# Fitting an antibody to a charged face of a RelE/ParE toxin

How can a binder grip a surface where positive and negative side chains lie interspersed with nonpolar patches? Burying a charge costs it its water, and a group that suits one neighbor may repel the next. This is the problem posed by two helical stretches and their connecting loop on a type II toxin-antitoxin system RelE/ParE family toxin from Alphaproteobacteria. All structures and binding outcomes here are computed predictions, not measurements.

Target sequence: MQPPVNVLQACFYMSKSGRQPVREWLLEMTREDRPTIGEDIKTLEYCWPVGMPRCRAIKGVRHMYEVRSNISDGRTARVLFLLNGGQMVLLHGFLK

Starting antibody Fv: VH: EVQLEQSGAELMKPGASVKISCKATGYSITKYNMEWIKQRPGHSLEWIGEIYLGLNLIYYNEKVKGKVTFTADASSNTAYMQLSSLTSEDSAVYYCARISKDGMYWGQGTTLTVSS VL: DIELTQSPATLSVTPGDSVSLSCRASQSVENRLHWYQQKSHESPRLLIKYASTLQSGIPSRFSGSGSGTDFTLSINSVETEDFGVYFCQQDYGRTITFGGGTKLDIK

Predicted complex (target, then binder):
Amino acid sequence: MQPPVNVLQACFYMSKSGRQPVREWLLEMTREDRPTIGEDIKTLEYCWPVGMPRCRAIKGVRHMYEVRSNISDGRTARVLFLLNGGQMVLLHGFLK
Amino acid sequence: EVQLEQSGAELMKPGASVKISCKATGYSITKYNMEWIKQRPGHSLEWIGEIYLGLNLIYYNEKVKGKVTFTADASSNTAYMQLSSLTSEDSAVYYCARISKDGMYWGQGTTLTVSS
Amino acid sequence: DIELTQSPATLSVTPGDSVSLSCRASQSVENRLHWYQQKSHESPRLLIKYASTLQSGIPSRFSGSGSGTDFTLSINSVETEDFGVYFCQQDYGRTITFGGGTKLDIK
């Protein structure tokens, strides 16, 4: 057994224009919330598969999931990602 | 028991590059932002930027874009700041710091002197 | 960037005097305002965090008050060891900023 070997590897989706929406969104998060979201993504990297409440499969879209983080002020941060050959491709972040 | 230990003083010539290290003990640098701060004699402290190593998220103060590069090594629990194309304006004491809700910790400072 | 303006720039006092140092932010930082003491050739020493919370190990003669844009550091009965520079720092904004400092001189 070789911990801590990543099961998945997170990467930022890059648009045709060179923008990385999730990276940019995370840089806008507070100094407290950014590491919270980051640690939840890291948990998926090492512990996949991960189910509710942390991670949800998106109904109707193959290989698409949402990682969920409890952040400040009782809010939930959600990051959509696509599994592609052992990679978590981070597509979109938003607050709820 | 959290400590940030920085590399020693540097005397450099204009145009050179320098790399300052900040080794953390008592916590993993992958779990918190690391801040870098510049203090010139007779001037206010100036925030250079921060890195969150967990996802390699880096933000530089607009005033220092192109001057500074942050890196880190998780296996040695050490953050680095590289300054390039040194001028006399870069002579200062540089600090690494963790500024978080559960604690605020500063390195001892690294004095950089740039002179011809 | 959120500008922090400290006043006065220099304050000369006799040991035993009580003093107040001001820090004003250009926009609200809520309670995310922290106070430091810095002596020559040393790293900053945290005194007060989150406007009013005394850091462990700091003498009770130090206190902080205020919220939003106007903040005060108070030192009751200044001691000779208190001379140095005091500055405020905010971490509410994307950019962390620092006040210009107040130099406390002992007469």

Numbering runs sequentially along each chain. Binder residues carry VH or VL, and residues without a chain label belong to the target. Each mutant is compared with the parent, the best design so far.

## 1. VH Y52G and VL D91N

VH Tyr52, in CDR-H2, rests against Pro35 and Gly38 and hydrogen-bonds to the side chain and backbone of Glu39. VL Asp91, in CDR-L3, lies near the similarly charged Glu32. Would VH Y52G with VL D91N help or hurt the interaction?

It is predicted to hurt badly, and the parent stays. The mutant finds no reliable docking position. Losing the ring plausibly outweighs any relief of repulsion, though the two changes are not separated.

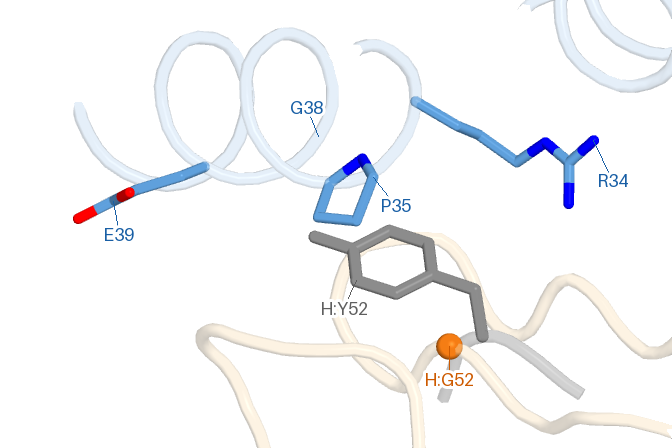
VH Y52G beside Pro35, Gly38 and Glu39, with the old side chain gray, the new residue orange and target residues blue. Each close-up shows one of several predicted models, with close polar atoms joined by dashes; the discussion ignores those that don't recur across predictions.

## 2. VH Y52N

With VH Y52N alone, which puts a small amide in place of the ring on Pro35 and Gly38, is binding tightened or loosened?

Greatly loosened, by the look of the prediction, so the change is dropped. Again no convincing complex forms. Asparagine can hydrogen-bond, but probably lacks the reach and flat surface to cover this part of the helix.

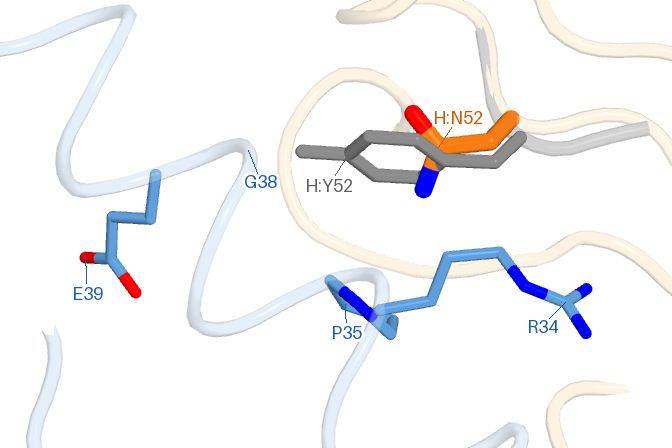
VH Y52N with Arg34, Pro35, Gly38 and Glu39.

## 3. VH L53P

VH Leu53, in CDR-H2, makes no lasting contact with the target. Could VH L53P weaken the interaction?

Unlikely; it is expected to strengthen it, and this mutant becomes the parent. The proline also stays clear of the target, so contacts do not explain the gain. Its restricted backbone may steady the loop that presents VH Tyr52.

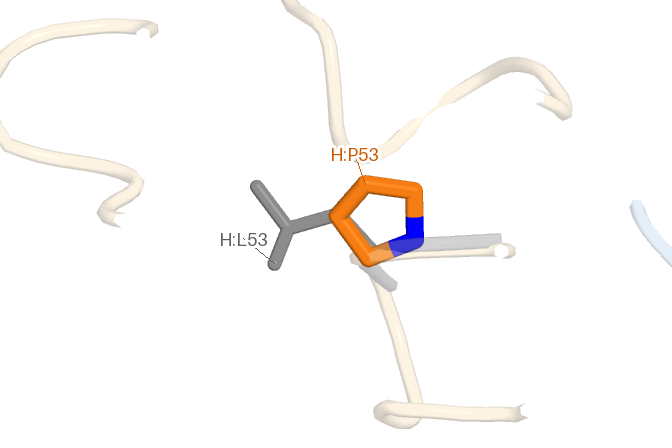
VH L53P, with no target residue close enough to be drawn.

## 4. VH Y52F

VH Tyr52 now covers Pro35 and Gly38 and hydrogen-bonds to the Glu39 backbone. Does binding rise after VH Y52F removes its hydroxyl?

No, predicted binding falls, and tyrosine stays. Phenylalanine keeps both packing contacts, and VH Lys101 gains one with Glu32, but the hydrogen bond disappears. That bond appears to matter in this particular parent.

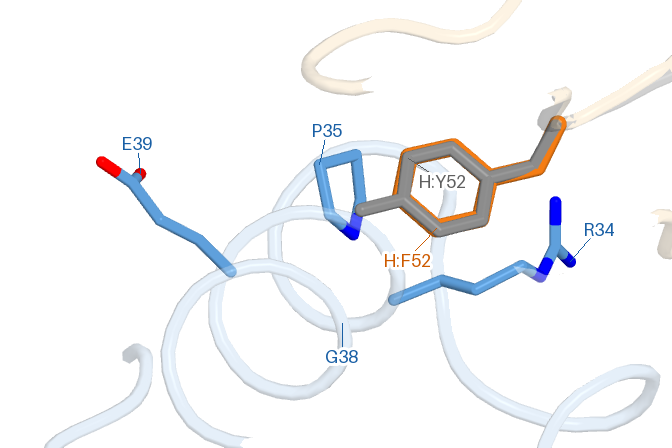
VH Y52F with Arg34, Pro35, Gly38 and Glu39.

## 5. VH Y52V and VL R94Q

VL Arg94, in CDR-L3, hydrogen-bonds to the Leu27 backbone and, through its own backbone, to Arg31, while sitting near the positive charges of Arg31 and Arg34. Following VL R94Q and VH Y52V, which replaces the ring on Pro35 and Gly38, how does the mutant compare with the parent?

It is predicted to bind far worse and is discarded. The glutamine hydrogen-bonds to Arg34 and the Met29 backbone. The valine touches Arg34 and Pro35 but misses Gly38 and Glu39. The absent ring is a likely cause, although either change could contribute.

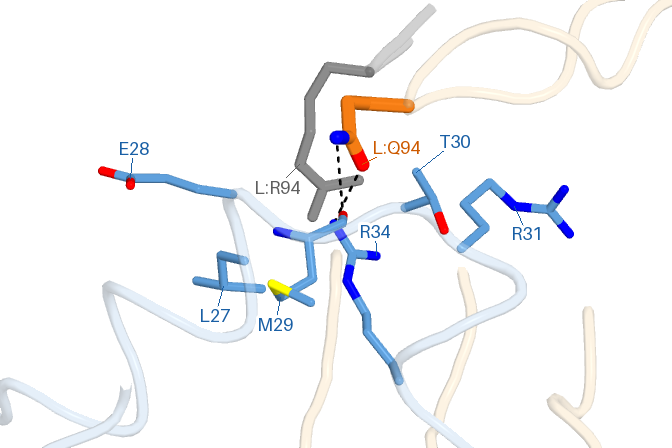
VL R94Q with Leu27, Met29, Arg31 and Arg34.

## 6. VH G54L and VL Y92A

VH Gly54, in CDR-H2, hydrogen-bonds to Lys42 through its backbone, while VL Tyr92, in CDR-L3, has no regular partner on the target. What is the effect of VH G54L with VL Y92A on binding?

Positive, as modelled, and both changes carry forward. The leucine lies against Glu39 and Lys42 in place of the hydrogen bond, and VH Tyr52 now bonds to the Pro35 backbone. The alanine makes no steady contact. Covering the carbon stems of charged residues may help, but the gain belongs to the pair.

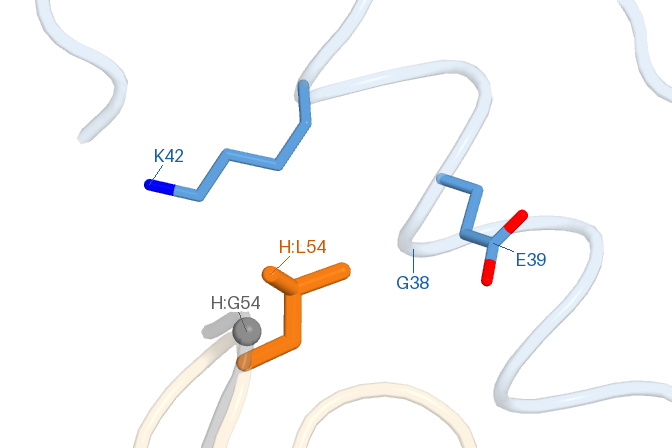
VH G54L with Gly38, Glu39 and Lys42.

## 7. VH N33I and VL E30S

VH Asn33, in CDR-H1, touches Arg31 and hydrogen-bonds to its backbone and to Arg34. VL Glu30, in CDR-L1, has no persistent target contact. Would VH N33I with VL E30S help or hurt?

It should help, according to the prediction, and this mutant is the new parent. Isoleucine nestles against Arg31, Arg34 and Pro35, while the serine remains off the target. VH Tyr59 also reaches Leu27, and VL Tyr50 hydrogen-bonds to Glu32. Packing may repay the lost polar bonds, and less negative charge may suit nearby Glu32; neither is tested alone.

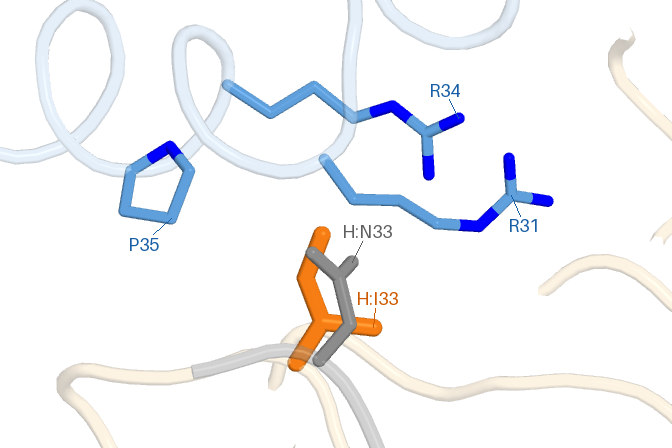
VH N33I with Arg31, Arg34 and Pro35.

## 8. VH Y52R and VH L57R

VH Tyr52 sits on Pro35 and Gly38, and VH Leu57, also in CDR-H2, on Arg23, Leu26 and Leu27. With VH Y52R and VH L57R, is binding tightened or loosened?

Sharply loosened, the model suggests, and neither change is kept. No dependable binding arrangement emerges. Two positive charges probably fit poorly on largely nonpolar patches bordered by Arg23 and Arg34.

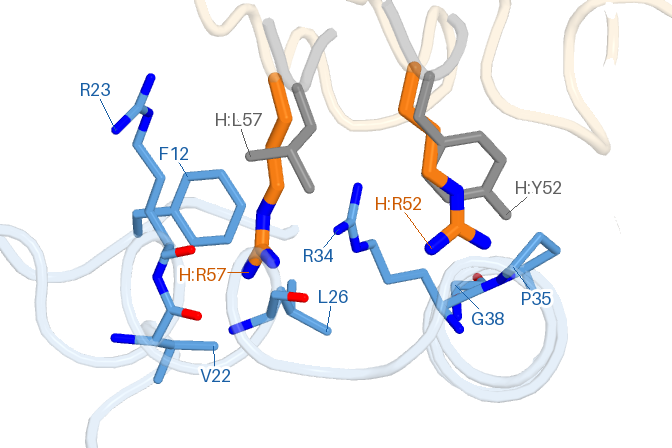
VH L57R and VH Y52R laid onto the parent's pose, near Arg23, Leu26, Arg34 and Pro35.

## 9. VH I33R and VH Y52W

VH Ile33 contacts Arg31, Arg34 and Pro35, next to VH Tyr52 on Pro35 and Gly38. Could VH I33R with VH Y52W weaken the interaction?

Yes, it is predicted to weaken it severely, so the parent stands. The new arginine bonds to the Arg31 backbone but brings its charge close to Arg31 and Arg34. Tryptophan covers Arg34, Pro35 and Gly38, while all three CDR-H2 leucines lose a contact. Repulsion, crowding or both may be responsible.

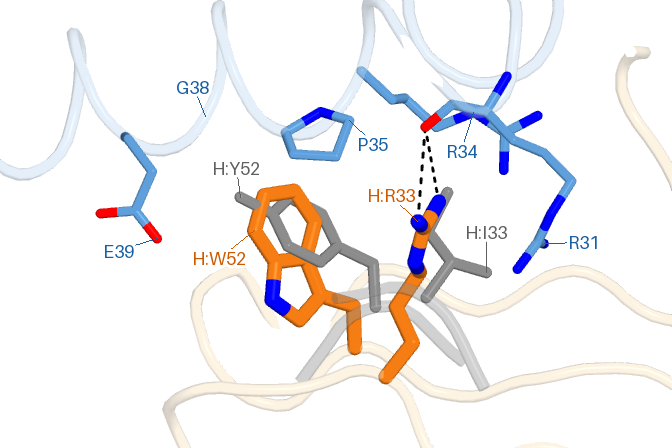
VH Y52W and VH I33R with Arg31, Arg34, Pro35 and Gly38.

## 10. VH I33D

Does binding rise after VH I33D puts a carboxylate where isoleucine meets Arg31, Arg34 and Pro35?

No, computed binding stays about flat, and isoleucine is retained. Aspartate forms a salt bridge with Arg34 but gives up the packing, and VH Leu57 and VH Tyr59 lose touch with Leu27. Charge pairing and nonpolar contact seem to trade about evenly here.

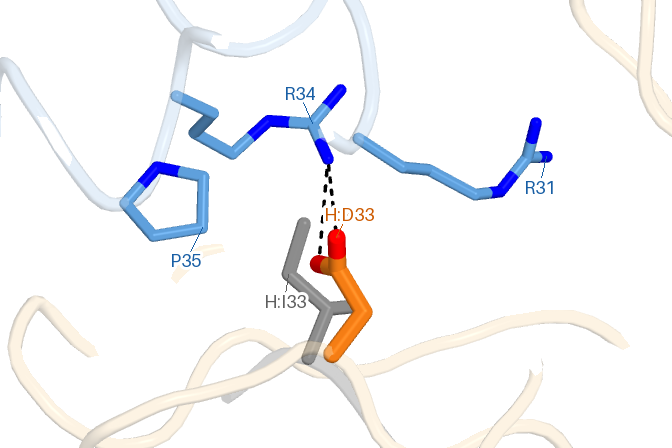
VH I33D with Arg31, Arg34 and Pro35.

## 11. VH I58F and VL R32K

VH Ile58, in CDR-H2, bonds to Arg23 through its backbone. VL Arg32, in CDR-L1, leans on Thr30 and forms a salt bridge with Glu32. Following VH I58F and VL R32K, how does the mutant compare with the parent?

It is expected to bind comparably, and the parent stays. Phenylalanine preserves the backbone bond, while lysine only grazes Thr30 and loses the salt bridge. VH Leu57 shifts from Leu27 to Phe12 and Arg34. New packing may compensate, or the exposed charge pair may be worth little.

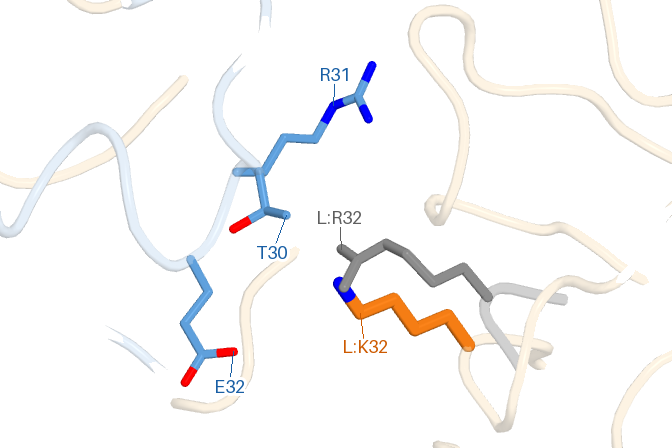
VL R32K with Thr30, Arg31 and Glu32.

## 12. VL R94K

VL Arg94 now forms salt bridges with Glu24 and Glu28, bonds to the Glu24 backbone, lies along Leu27 and keeps its backbone bond to Arg31. What is the effect of VL R94K?

Neutral, by prediction, so arginine remains. Lysine lets go of Glu24 but holds the other contacts. A long, positive side chain with one salt bridge appears sufficient.

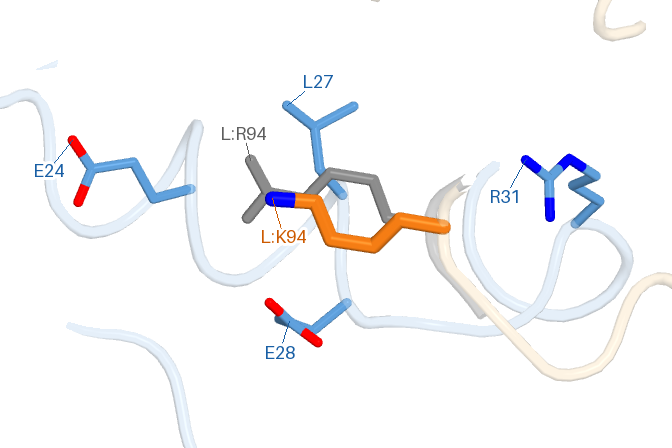
VL R94K with Glu24, Leu27, Glu28 and Arg31.

## 13. VH Y52F

In the current parent, VH Tyr52 covers Pro35 and Gly38 and hydrogen-bonds to the Pro35 backbone. Would VH Y52F help or hurt here?

Neither, really, in the model, and the parent is unchanged. Phenylalanine loses the bond but packs against Arg34, Pro35 and Gly38, and VH Leu54 gains contact with Gly38. The same change was unfavorable in mutant 4, so the hydroxyl's value seems to depend on its surroundings.

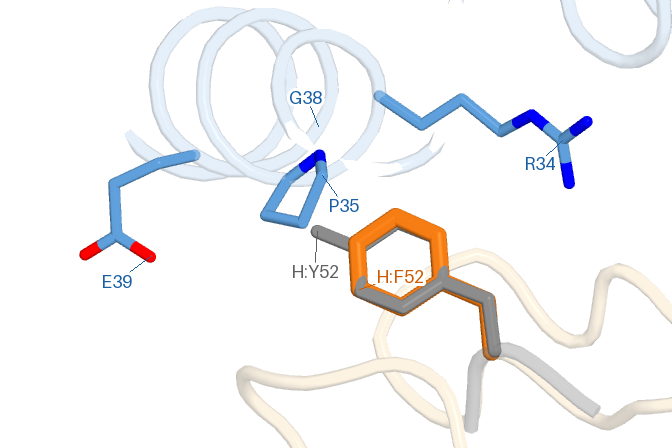
VH Y52F near Arg34, Pro35, Gly38 and Glu39.

## 14. VH I33V and VL R94S

VH Ile33 touches Arg31, Arg34 and Pro35, and VL Arg94 engages Glu24, Leu27, Glu28 and Arg31. With VH I33V and VL R94S, is binding tightened or loosened?

Loosened, going by the prediction, and both changes are dropped. Valine no longer reaches Pro35, and serine keeps only the backbone bond to Arg31. Losing both salt bridges and the Leu27 contact is a plausible cause, though valine may share the cost.

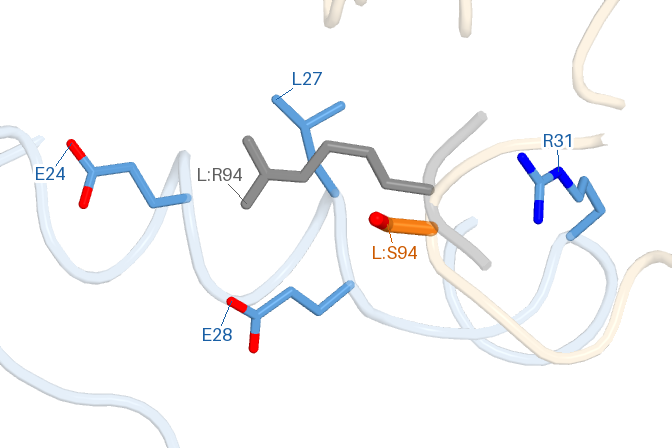
VL R94S with Glu24, Leu27, Glu28 and Arg31.

## 15. VH Y52F and VL I96V

VL Ile96, in CDR-L3, presses on Arg31, while VH Tyr52 holds Pro35 and Gly38. Could VH Y52F with VL I96V weaken the interaction?

Unlikely; predicted binding stays similar, and the parent is kept. Phenylalanine sits as in mutant 13, and valine only brushes Arg31. Since VH Y52F alone is neutral, the extra carbon of VL Ile96 probably contributes little.

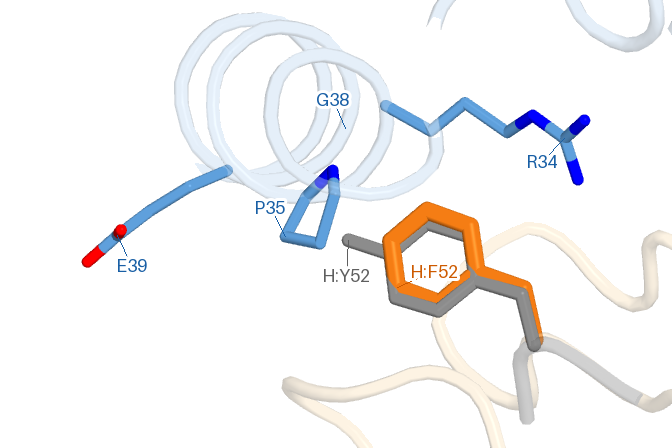
VH Y52F with Arg34, Pro35, Gly38 and Glu39.

## What this target wants from a binder

The best design is mutant 7, which carries VH N33I, L53P and G54L with VL E30S and Y92A. It is predicted to bind far better than the starting antibody, with a confidently modelled interface.

Final sequence: VH: EVQLEQSGAELMKPGASVKISCKATGYSITKYIMEWIKQRPGHSLEWIGEIYPLLNLIYYNEKVKGKVTFTADASSNTAYMQLSSLTSEDSAVYYCARISKDGMYWGQGTTLTVSS VL: DIELTQSPATLSVTPGDSVSLSCRASQSVSNRLHWYQQKSHESPRLLIKYASTLQSGIPSRFSGSGSGTDFTLSINSVETEDFGVYFCQQDAGRTITFGGGTKLDIK

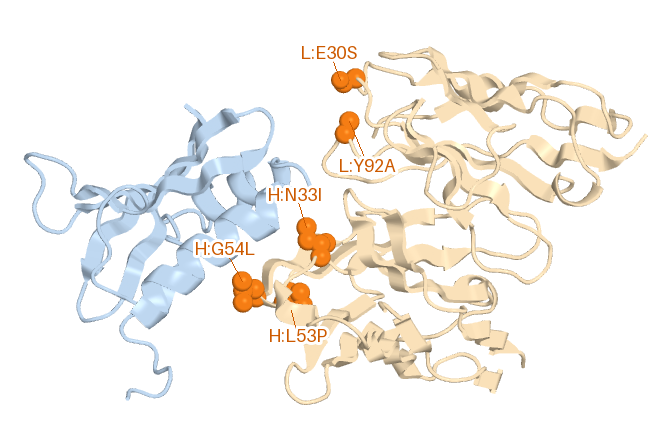
The final complex, with the target pale blue, the binder pale orange and the side chains that differ from the start as orange spheres.

The predictions favor an aromatic ring at VH 52 over Pro35 and Gly38. Tyrosine is the safer choice, although phenylalanine matches it in the final setting. They also favor proline at VH 53 and, as parts of paired changes, leucine at VH 54 and isoleucine at VH 33, where aspartate does about as well. At VL 94, arginine or lysine suits Leu27 and Glu28.

VH Glu35 pairs with Arg31, and VH Glu50 with both Arg31 and Arg34, though neither is varied. VH Leu57 and VH Tyr59 cover the patch around Leu27, while VL 32 and VL 96 tolerate the conservative changes tried.

The models argue against small side chains at VH 52 and, from paired changes only, against shortening VL 94 or adding arginine at VH 33, 52 or 57, close to the target's own arginines.